The target is a cold shock domain-containing protein from Aeriscardovia sp., possibly one domain of it: MPTGKIRWFDSKKGYGFIVGEDGKEVFISPNSLPSSFTPKSGMKVEYSEVEGAKGLQAFDLHLVQRTVPRRHTSDEMNAIIEDLIKLLDSTNSKLKYGKWPDPLTSDRLAKMLRAVADDFDIDD

The starting design, a 93-residue minibinder, is the first lead: SKFRIYLMKIKMIVEGYPVTVNLFLEEDENGELFLISEISFKNKKTGEIEEFEIDTNYELLAELNGVSMGEISPKILRDEVEMIAKQKIFIVN

Predicted starting complex, target first:
Amino acid sequence: MPTGKIRWFDSKKGYGFIVGEDGKEVFISPNSLPSSFTPKSGMKVEYSEVEGAKGLQAFDLHLVQRTVPRRHTSDEMNAIIEDLIKLLDSTNSKLKYGKWPDPLTSDRLAKMLRAVADDFDIDD
Amino acid sequence: SKFRIYLMKIKMIVEGYPVTVNLFLEEDENGELFLISEISFKNKKTGEIEEFEIDTNYELLAELNGVSMGEISPKILRDEVEMIAKQKIFIVN
């Protein structure tokens, strides 16, 4: 699917333009507005194109988000949090005596914290 | 903090339309900079004055022109506004 950035969007009139990665200008029709976000200049989007009477028109606009892992179920999140609590508890004990965890443990901790944060911060 | 700085006024002929644009630089609540274009022209079919405000992400404008934001020139601003005006005139016709 084509990708590009919203060049400008007139929120009062409900239309705007995308500049594609290929340099093409693509119209955002009032009839094809996304329901999942409010368009704003600078947003990276993916979309489908159709050639209309007055040029290229976009539809099926979606924000280009980084590939986000499937949101964990409550059971999966609970298991991750239990493991994180144990790892944090052991790490805190080491830090109390001036010791940092080894690089592998530090990397695991950072990745677990990021995964938990992403799940709580994901807007459906 | 939110602010808006006046940059310039541009008068131009676009697709046969006399167009007036007032340009501002605005920072939104997230610290992102936007070029604010207040565009005005007379619709030749209806006789009414069309007035609208368009915001363009300033970092994107720089990216599209291969410069940093600090290198955005009056020519780049004029070219962007001319394009927006052309697109608006095309839409109303």

The site lies mostly on the target's strands, where aromatic W8, Y15, F17 and F27 accompany positively charged K5 and R7, with K40 and K54 in loops. The binder meets it with two helices and parts of its strands and loops. Every structure and outcome here comes from computation, and no binding has been measured.

## Mutant 1: L60F

What does L60F do in the binder's first helix? Computed binding goes down. Leucine rests against target K5, and phenylalanine keeps that contact while reaching target G42. Binder Q87 also gains a hydrogen bond to target E25. These gains do not explain the drop, though the rigid ring may fit less comfortably.

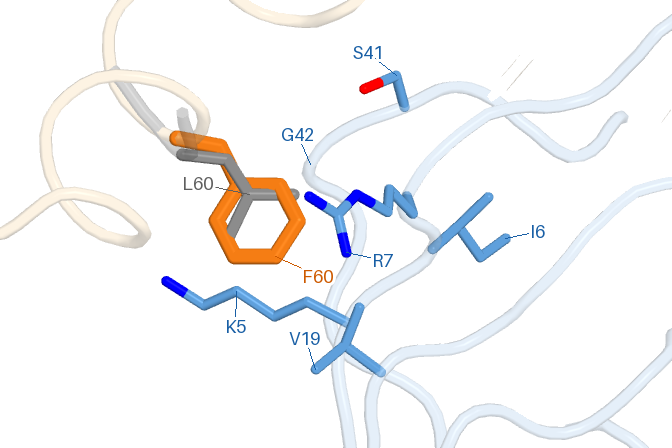
L60F is shown with the old side chain gray, the new one orange, and target residues including K5 and G42 blue. The close-ups each come from a single predicted structure, whose polar contacts are dashed; only those that persist from model to model count as bonds in the text.

## Mutant 2: E53S

How does the loop change E53S fare? It is predicted to be harmless, and the current lead stays. Neither glutamate nor serine touches the target consistently here, which probably explains the similar ranking.

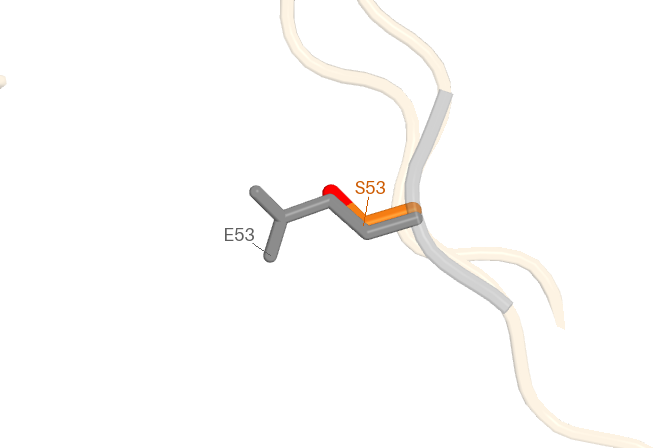
E53S is shown with no target residue near enough to draw.

## Mutant 3: I54P

What follows from I54P in the same loop? The mutant ranks far worse. Isoleucine lies against target W8 and D10, whereas the proline mutant cannot be placed reliably. Proline restricts the backbone, which may be costly in this particular sequence context.

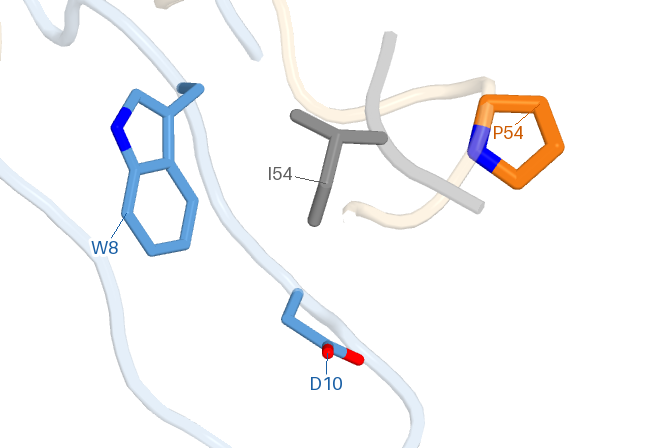
I54P is overlaid on the earlier pose, beside target W8 and D10.

## Mutant 4: L60A

How does the first helix respond to L60A? The change is predicted to be very damaging. Alanine loses leucine's contact with target K5 and only grazes target G42, while binder L64 loses its contact with target R7. A methyl group seems too small to support this patch.

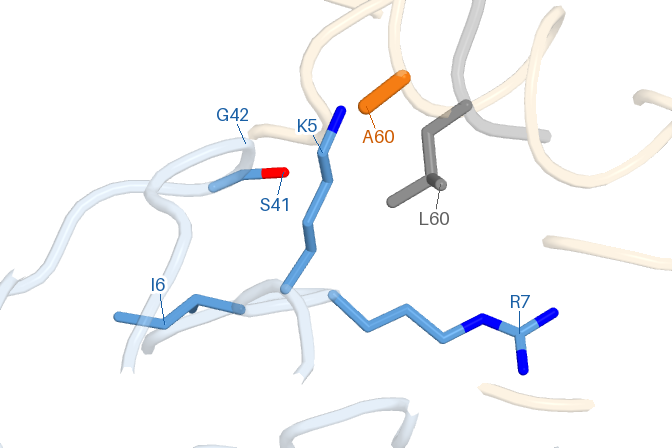
L60A appears with target residues including K5, R7 and G42.

## Mutant 5: L64F

What about L64F, one helical turn along? It is expected to reduce affinity. Both side chains sit against target R7 and V19. Binder F52 gains contact with target K13, and binder F90 and I91 gain backbone hydrogen bonds to target K54, so the contacts leave the decline unexplained.

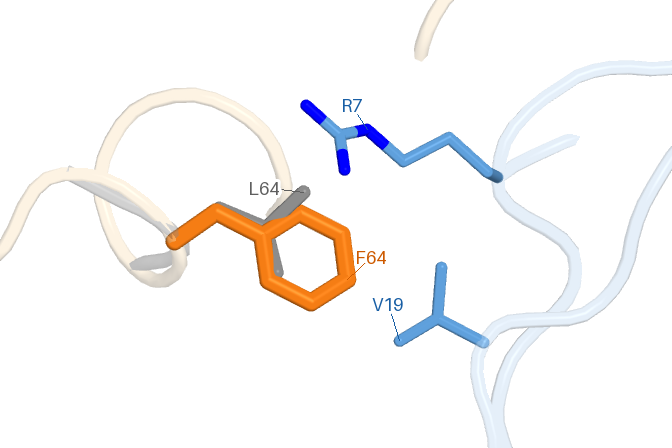
L64F is shown near target R7 and V19, with the old binder overlaid on the new pose.

## Mutant 6: M83R+F90A

What happens with M83R+F90A in the second helix? Computed binding falls steeply. Like methionine, the new arginine touches target R7, but it brings two positive charges together while forming a salt bridge to target E25. Alanine gives up phenylalanine's contact with target K54. Repulsion, lost packing or both could be responsible.

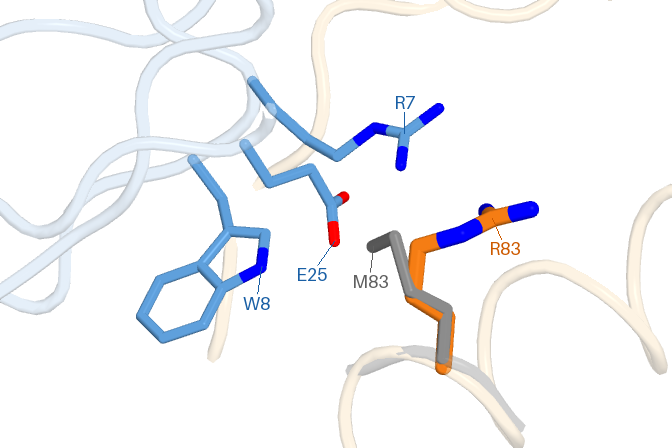
M83R is shown with target R7, W8 and E25.

## Mutant 7: N57S

Does N57S, in the fifth strand, alter the ranking? It ranks about the same and is not kept. The hydrogen bond to target S41 uses the backbone and survives, as does packing there. Serine no longer reaches target G42, but binder L60 now does, perhaps compensating.

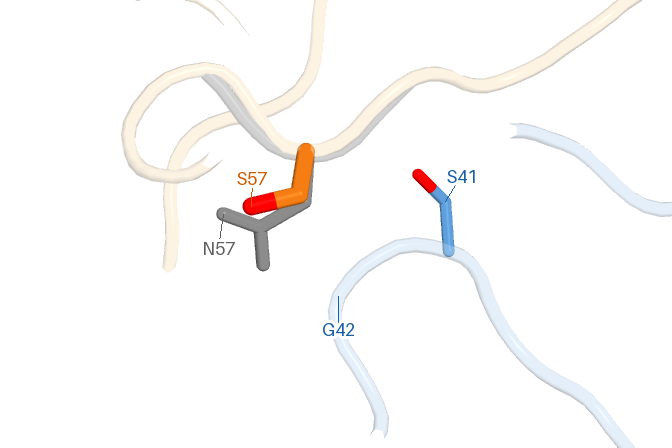
N57S appears beside target S41 and G42, with the old binder overlaid on the new pose.

## Mutant 8: F34S+E63M

What is the effect of F34S+E63M? The pair is predicted to be very harmful. In the current lead, F34 in the third strand leans on target K40, and E63 in the first helix forms a salt bridge with target K5. The mutant has no dependable binding position, and the loss of the ring cannot be separated from that of the charge.

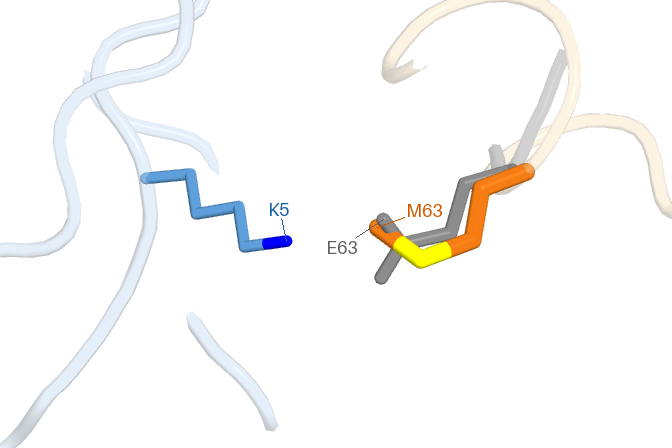
E63M is overlaid on the earlier pose, near target K5.

## Mutant 9: E80L

How does E80L fare in the second helix? It ranks far worse. Glutamate forms a salt bridge with target R7, which uncharged leucine cannot do. The mutant's placement becomes uncertain, suggesting that this charge pair helps anchor the binder.

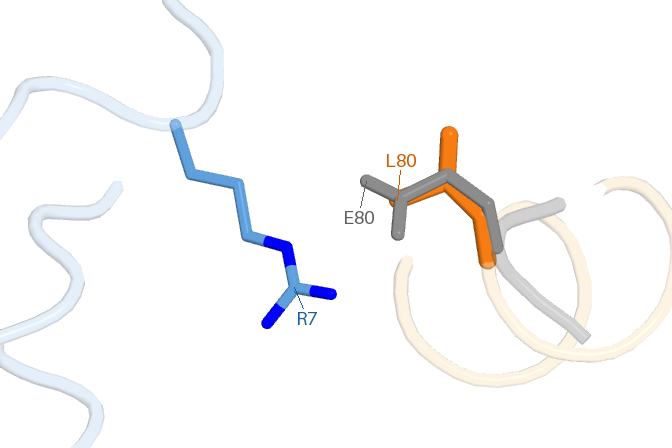
E80L is overlaid on the earlier pose, next to target R7.

## Mutant 10: E80M+I84M

What do two methionines, E80M+I84M, bring? They are expected to reduce affinity greatly. They replace the acid paired with target R7 and the isoleucine against target W8, and no reliable arrangement emerges. Given E80L, losing the charge may suffice, so the effect of I84M is unknown.

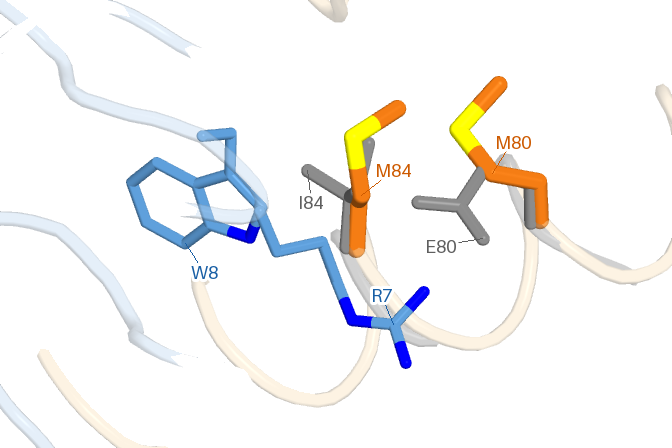
E80M+I84M is shown with target R7 and W8.

## Mutant 11: E80K

And reversing the charge with E80K? Computed binding goes down sharply. The complex is again uncertain. Lysine cannot replace glutamate's salt bridge and would probably repel target R7, consistent with a preference for an acid here.

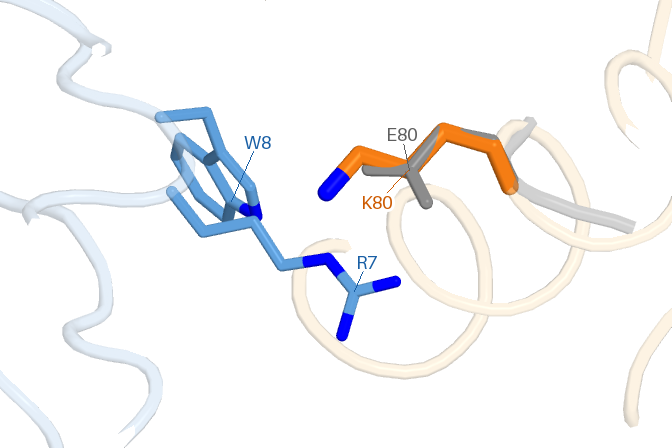
E80K is overlaid on the earlier pose, with target R7 and W8.

## Mutant 12: E63Q+I91T

Where does E63Q+I91T rank? It falls far below the current lead. Glutamine turns the salt bridge with target K5 into a hydrogen bond. In the second helix, threonine keeps contact with target Y15 and adds a hydrogen bond to it, but loses target F27. Either the missing charge or the reduced hydrophobic cover may matter.

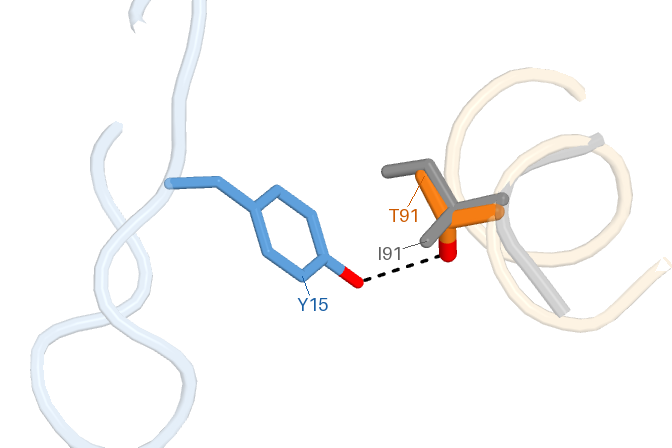
I91T appears beside target Y15, with the old binder overlaid on the new pose.

## Mutant 13: L60T+I91F

What comes of L60T+I91F? The combination is predicted to be strongly damaging. Threonine only brushes target K5 and G42, while phenylalanine retains isoleucine's contacts with target Y15 and F27. Binder Q87 gains a hydrogen bond to target E25. The resemblance to L60A points toward the shorter side chain, although I91F is not tested alone.

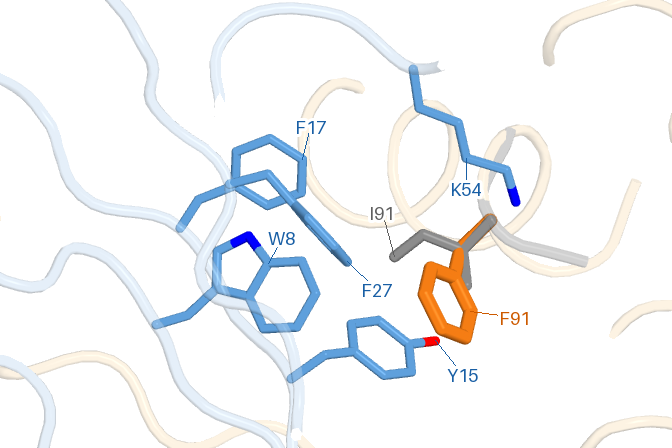
I91F is shown among target W8, Y15, F17, F27 and K54.

## Mutant 14: K88I

What does K88I do in the second helix? It is predicted to be advantageous, and this mutant becomes the current lead. Lysine touches target W8 and Y15, hydrogen bonds to the latter and forms a salt bridge with target D10. Isoleucine keeps only the W8 contact.

Elsewhere, binder F52 settles against target K13 and Y15, binder F34 reaches target S41, and binder Q87 loses its packing against target W8. A hydrophobic side chain may suit this aromatic patch better than a charge that must shed water, and the new neighbouring contacts may contribute.

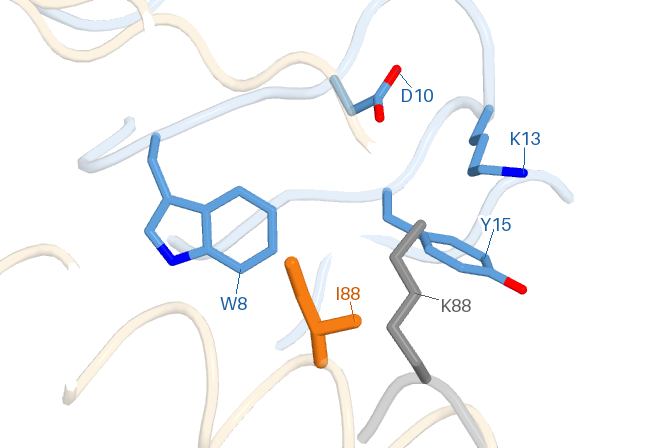
K88I is shown with target W8, D10, K13 and Y15.

## Mutant 15: E53A

With K88I in place, how does E53A fare? It is predicted to be tolerated, leaving the current lead unchanged. Binder E53 now has a backbone hydrogen bond to target D10 and a salt bridge with target K12. Alanine keeps only the former, so the salt bridge appears to add little.

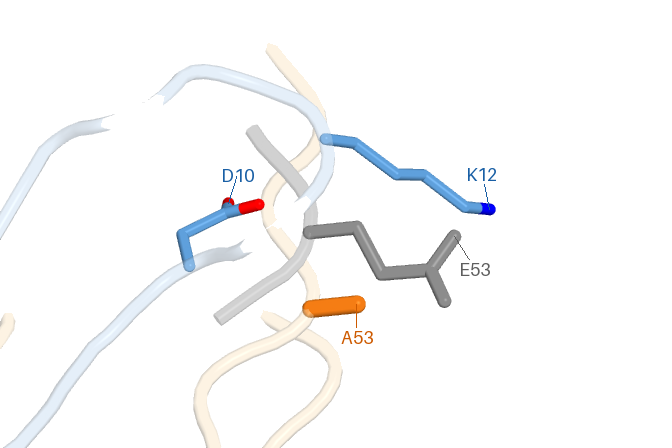
E53A appears with target D10 and K12.

## Mutant 16: E53L+F90H

Does E53L+F90H move computed binding? It stays about level, and neither change is kept. Leucine trades glutamate's bonds for glancing contact with target F9, D10 and S11. Histidine, like phenylalanine, lies against target K54 and has a hydrogen bond with it, so another ring may serve at binder position 90.

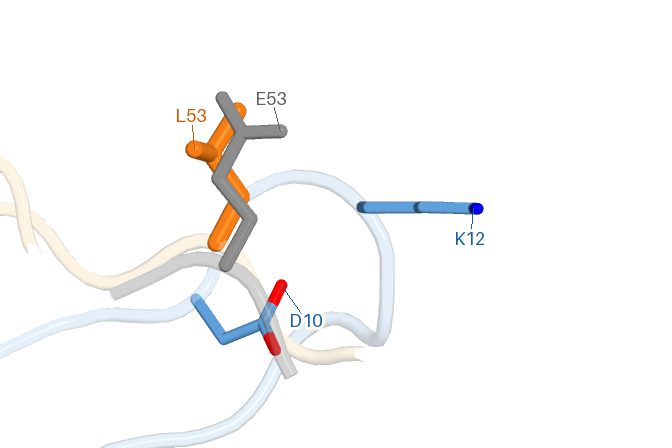
E53L is shown near target D10 and K12.

## Mutant 17: E53N

What about a neutral amide, E53N? It is expected to leave affinity much the same, so the current lead stands. Asparagine preserves the backbone hydrogen bond to target D10 and drops the salt bridge to target K12, again suggesting that this side chain matters little.

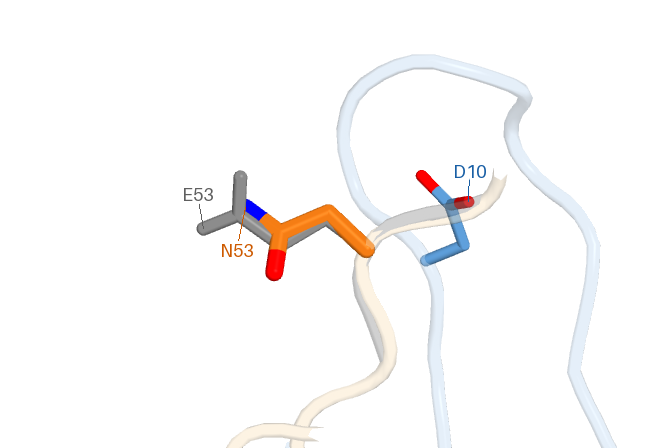
E53N appears beside target D10, with the old binder overlaid on the new pose.

## Mutant 18: I54P+D55S

How does I54P+D55S fare, where the loop meets the fifth strand? Computed binding goes up, and both changes join K88I in the current lead. Proline keeps contact with target W8 but not D10. Serine retains aspartate's backbone-to-backbone hydrogen bond with target F9 and adds a bond to that same backbone.

I54P alone is predicted to be very harmful in the starting design. Here D55S, K88I or both may accommodate it, but no mutant separates their roles.

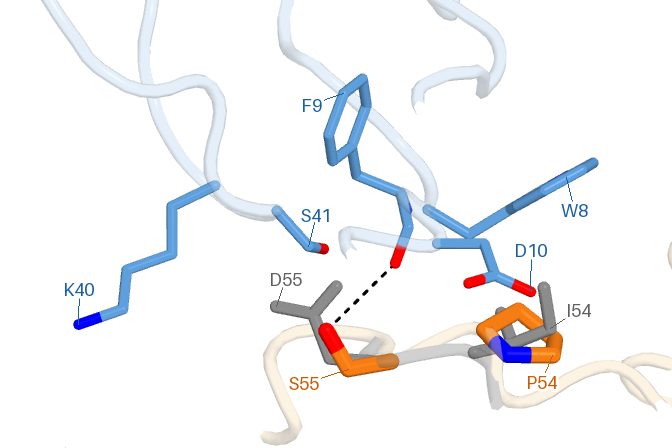
I54P+D55S is shown with target residues including W8, F9 and D10.

## Mutant 19: F52L+E80D

What results from F52L+E80D? The mutant ranks far worse. Leucine in the fourth strand loses phenylalanine's contacts with target K13 and Y15, while aspartate keeps the salt bridge to target R7. The binder shifts, and its F90 loses a backbone hydrogen bond to target K54. The missing ring, the shorter acid or both may be the cause.

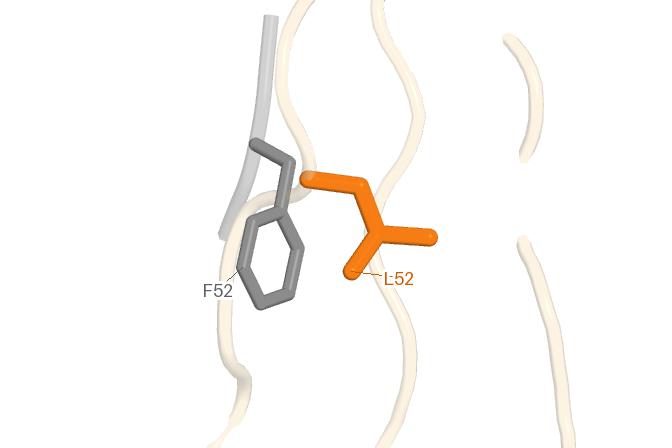
F52L is shown with the old binder overlaid on the new pose and no target residue near enough to draw.

## The final design and what the target favors

The best design carries I54P+D55S+K88I, ranks far better than the start and has a confidently predicted interface: SKFRIYLMKIKMIVEGYPVTVNLFLEEDENGELFLISEISFKNKKTGEIEEFEPSTNYELLAELNGVSMGEISPKILRDEVEMIAKQIIFIVN

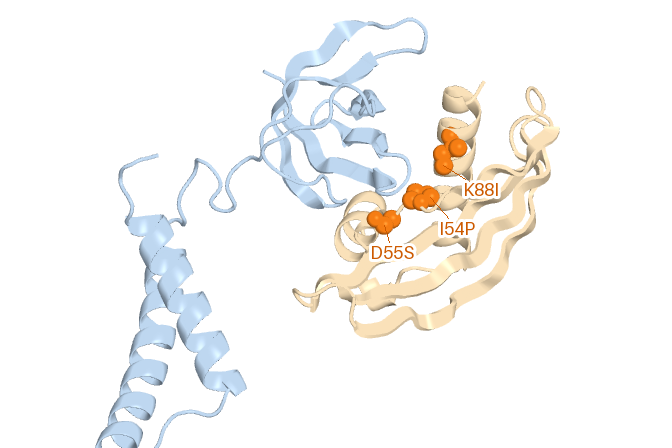
The final complex shows the target in pale blue and the binder in pale orange, with the side chains changed by I54P+D55S+K88I as orange spheres.

The predictions favor hydrophobic cover for the target's aromatic residues: binder P54, I84 and I88 against target W8, binder I91 against target Y15, F17 and F27, and binder F52 against target Y15 and K13. Binder Q87 adds a hydrogen bond to target W8.

Around this patch, they favor acids paired with the target's positive charges and supported by nonpolar neighbours. Target R7 takes binder E80 with L64 and M83, target K5 takes binder E63 with L60, and target K40 takes binder D28 and E29 with F34. Among these acids, only E80 is tested alone.

Backbone hydrogen bonds at binder positions 53, 55 and 57 also line the modelled interface. Positions 53 and 57 accept the replacements tried, while proline at 54 is favored only alongside S55 and I88. The predictions argue against removing the acid at binder position 80, shrinking L60, or putting phenylalanine at 60 or 64. Less directly, paired changes caution against a positive charge beside target R7, neutralizing binder E63, or giving up binder F34 or F52.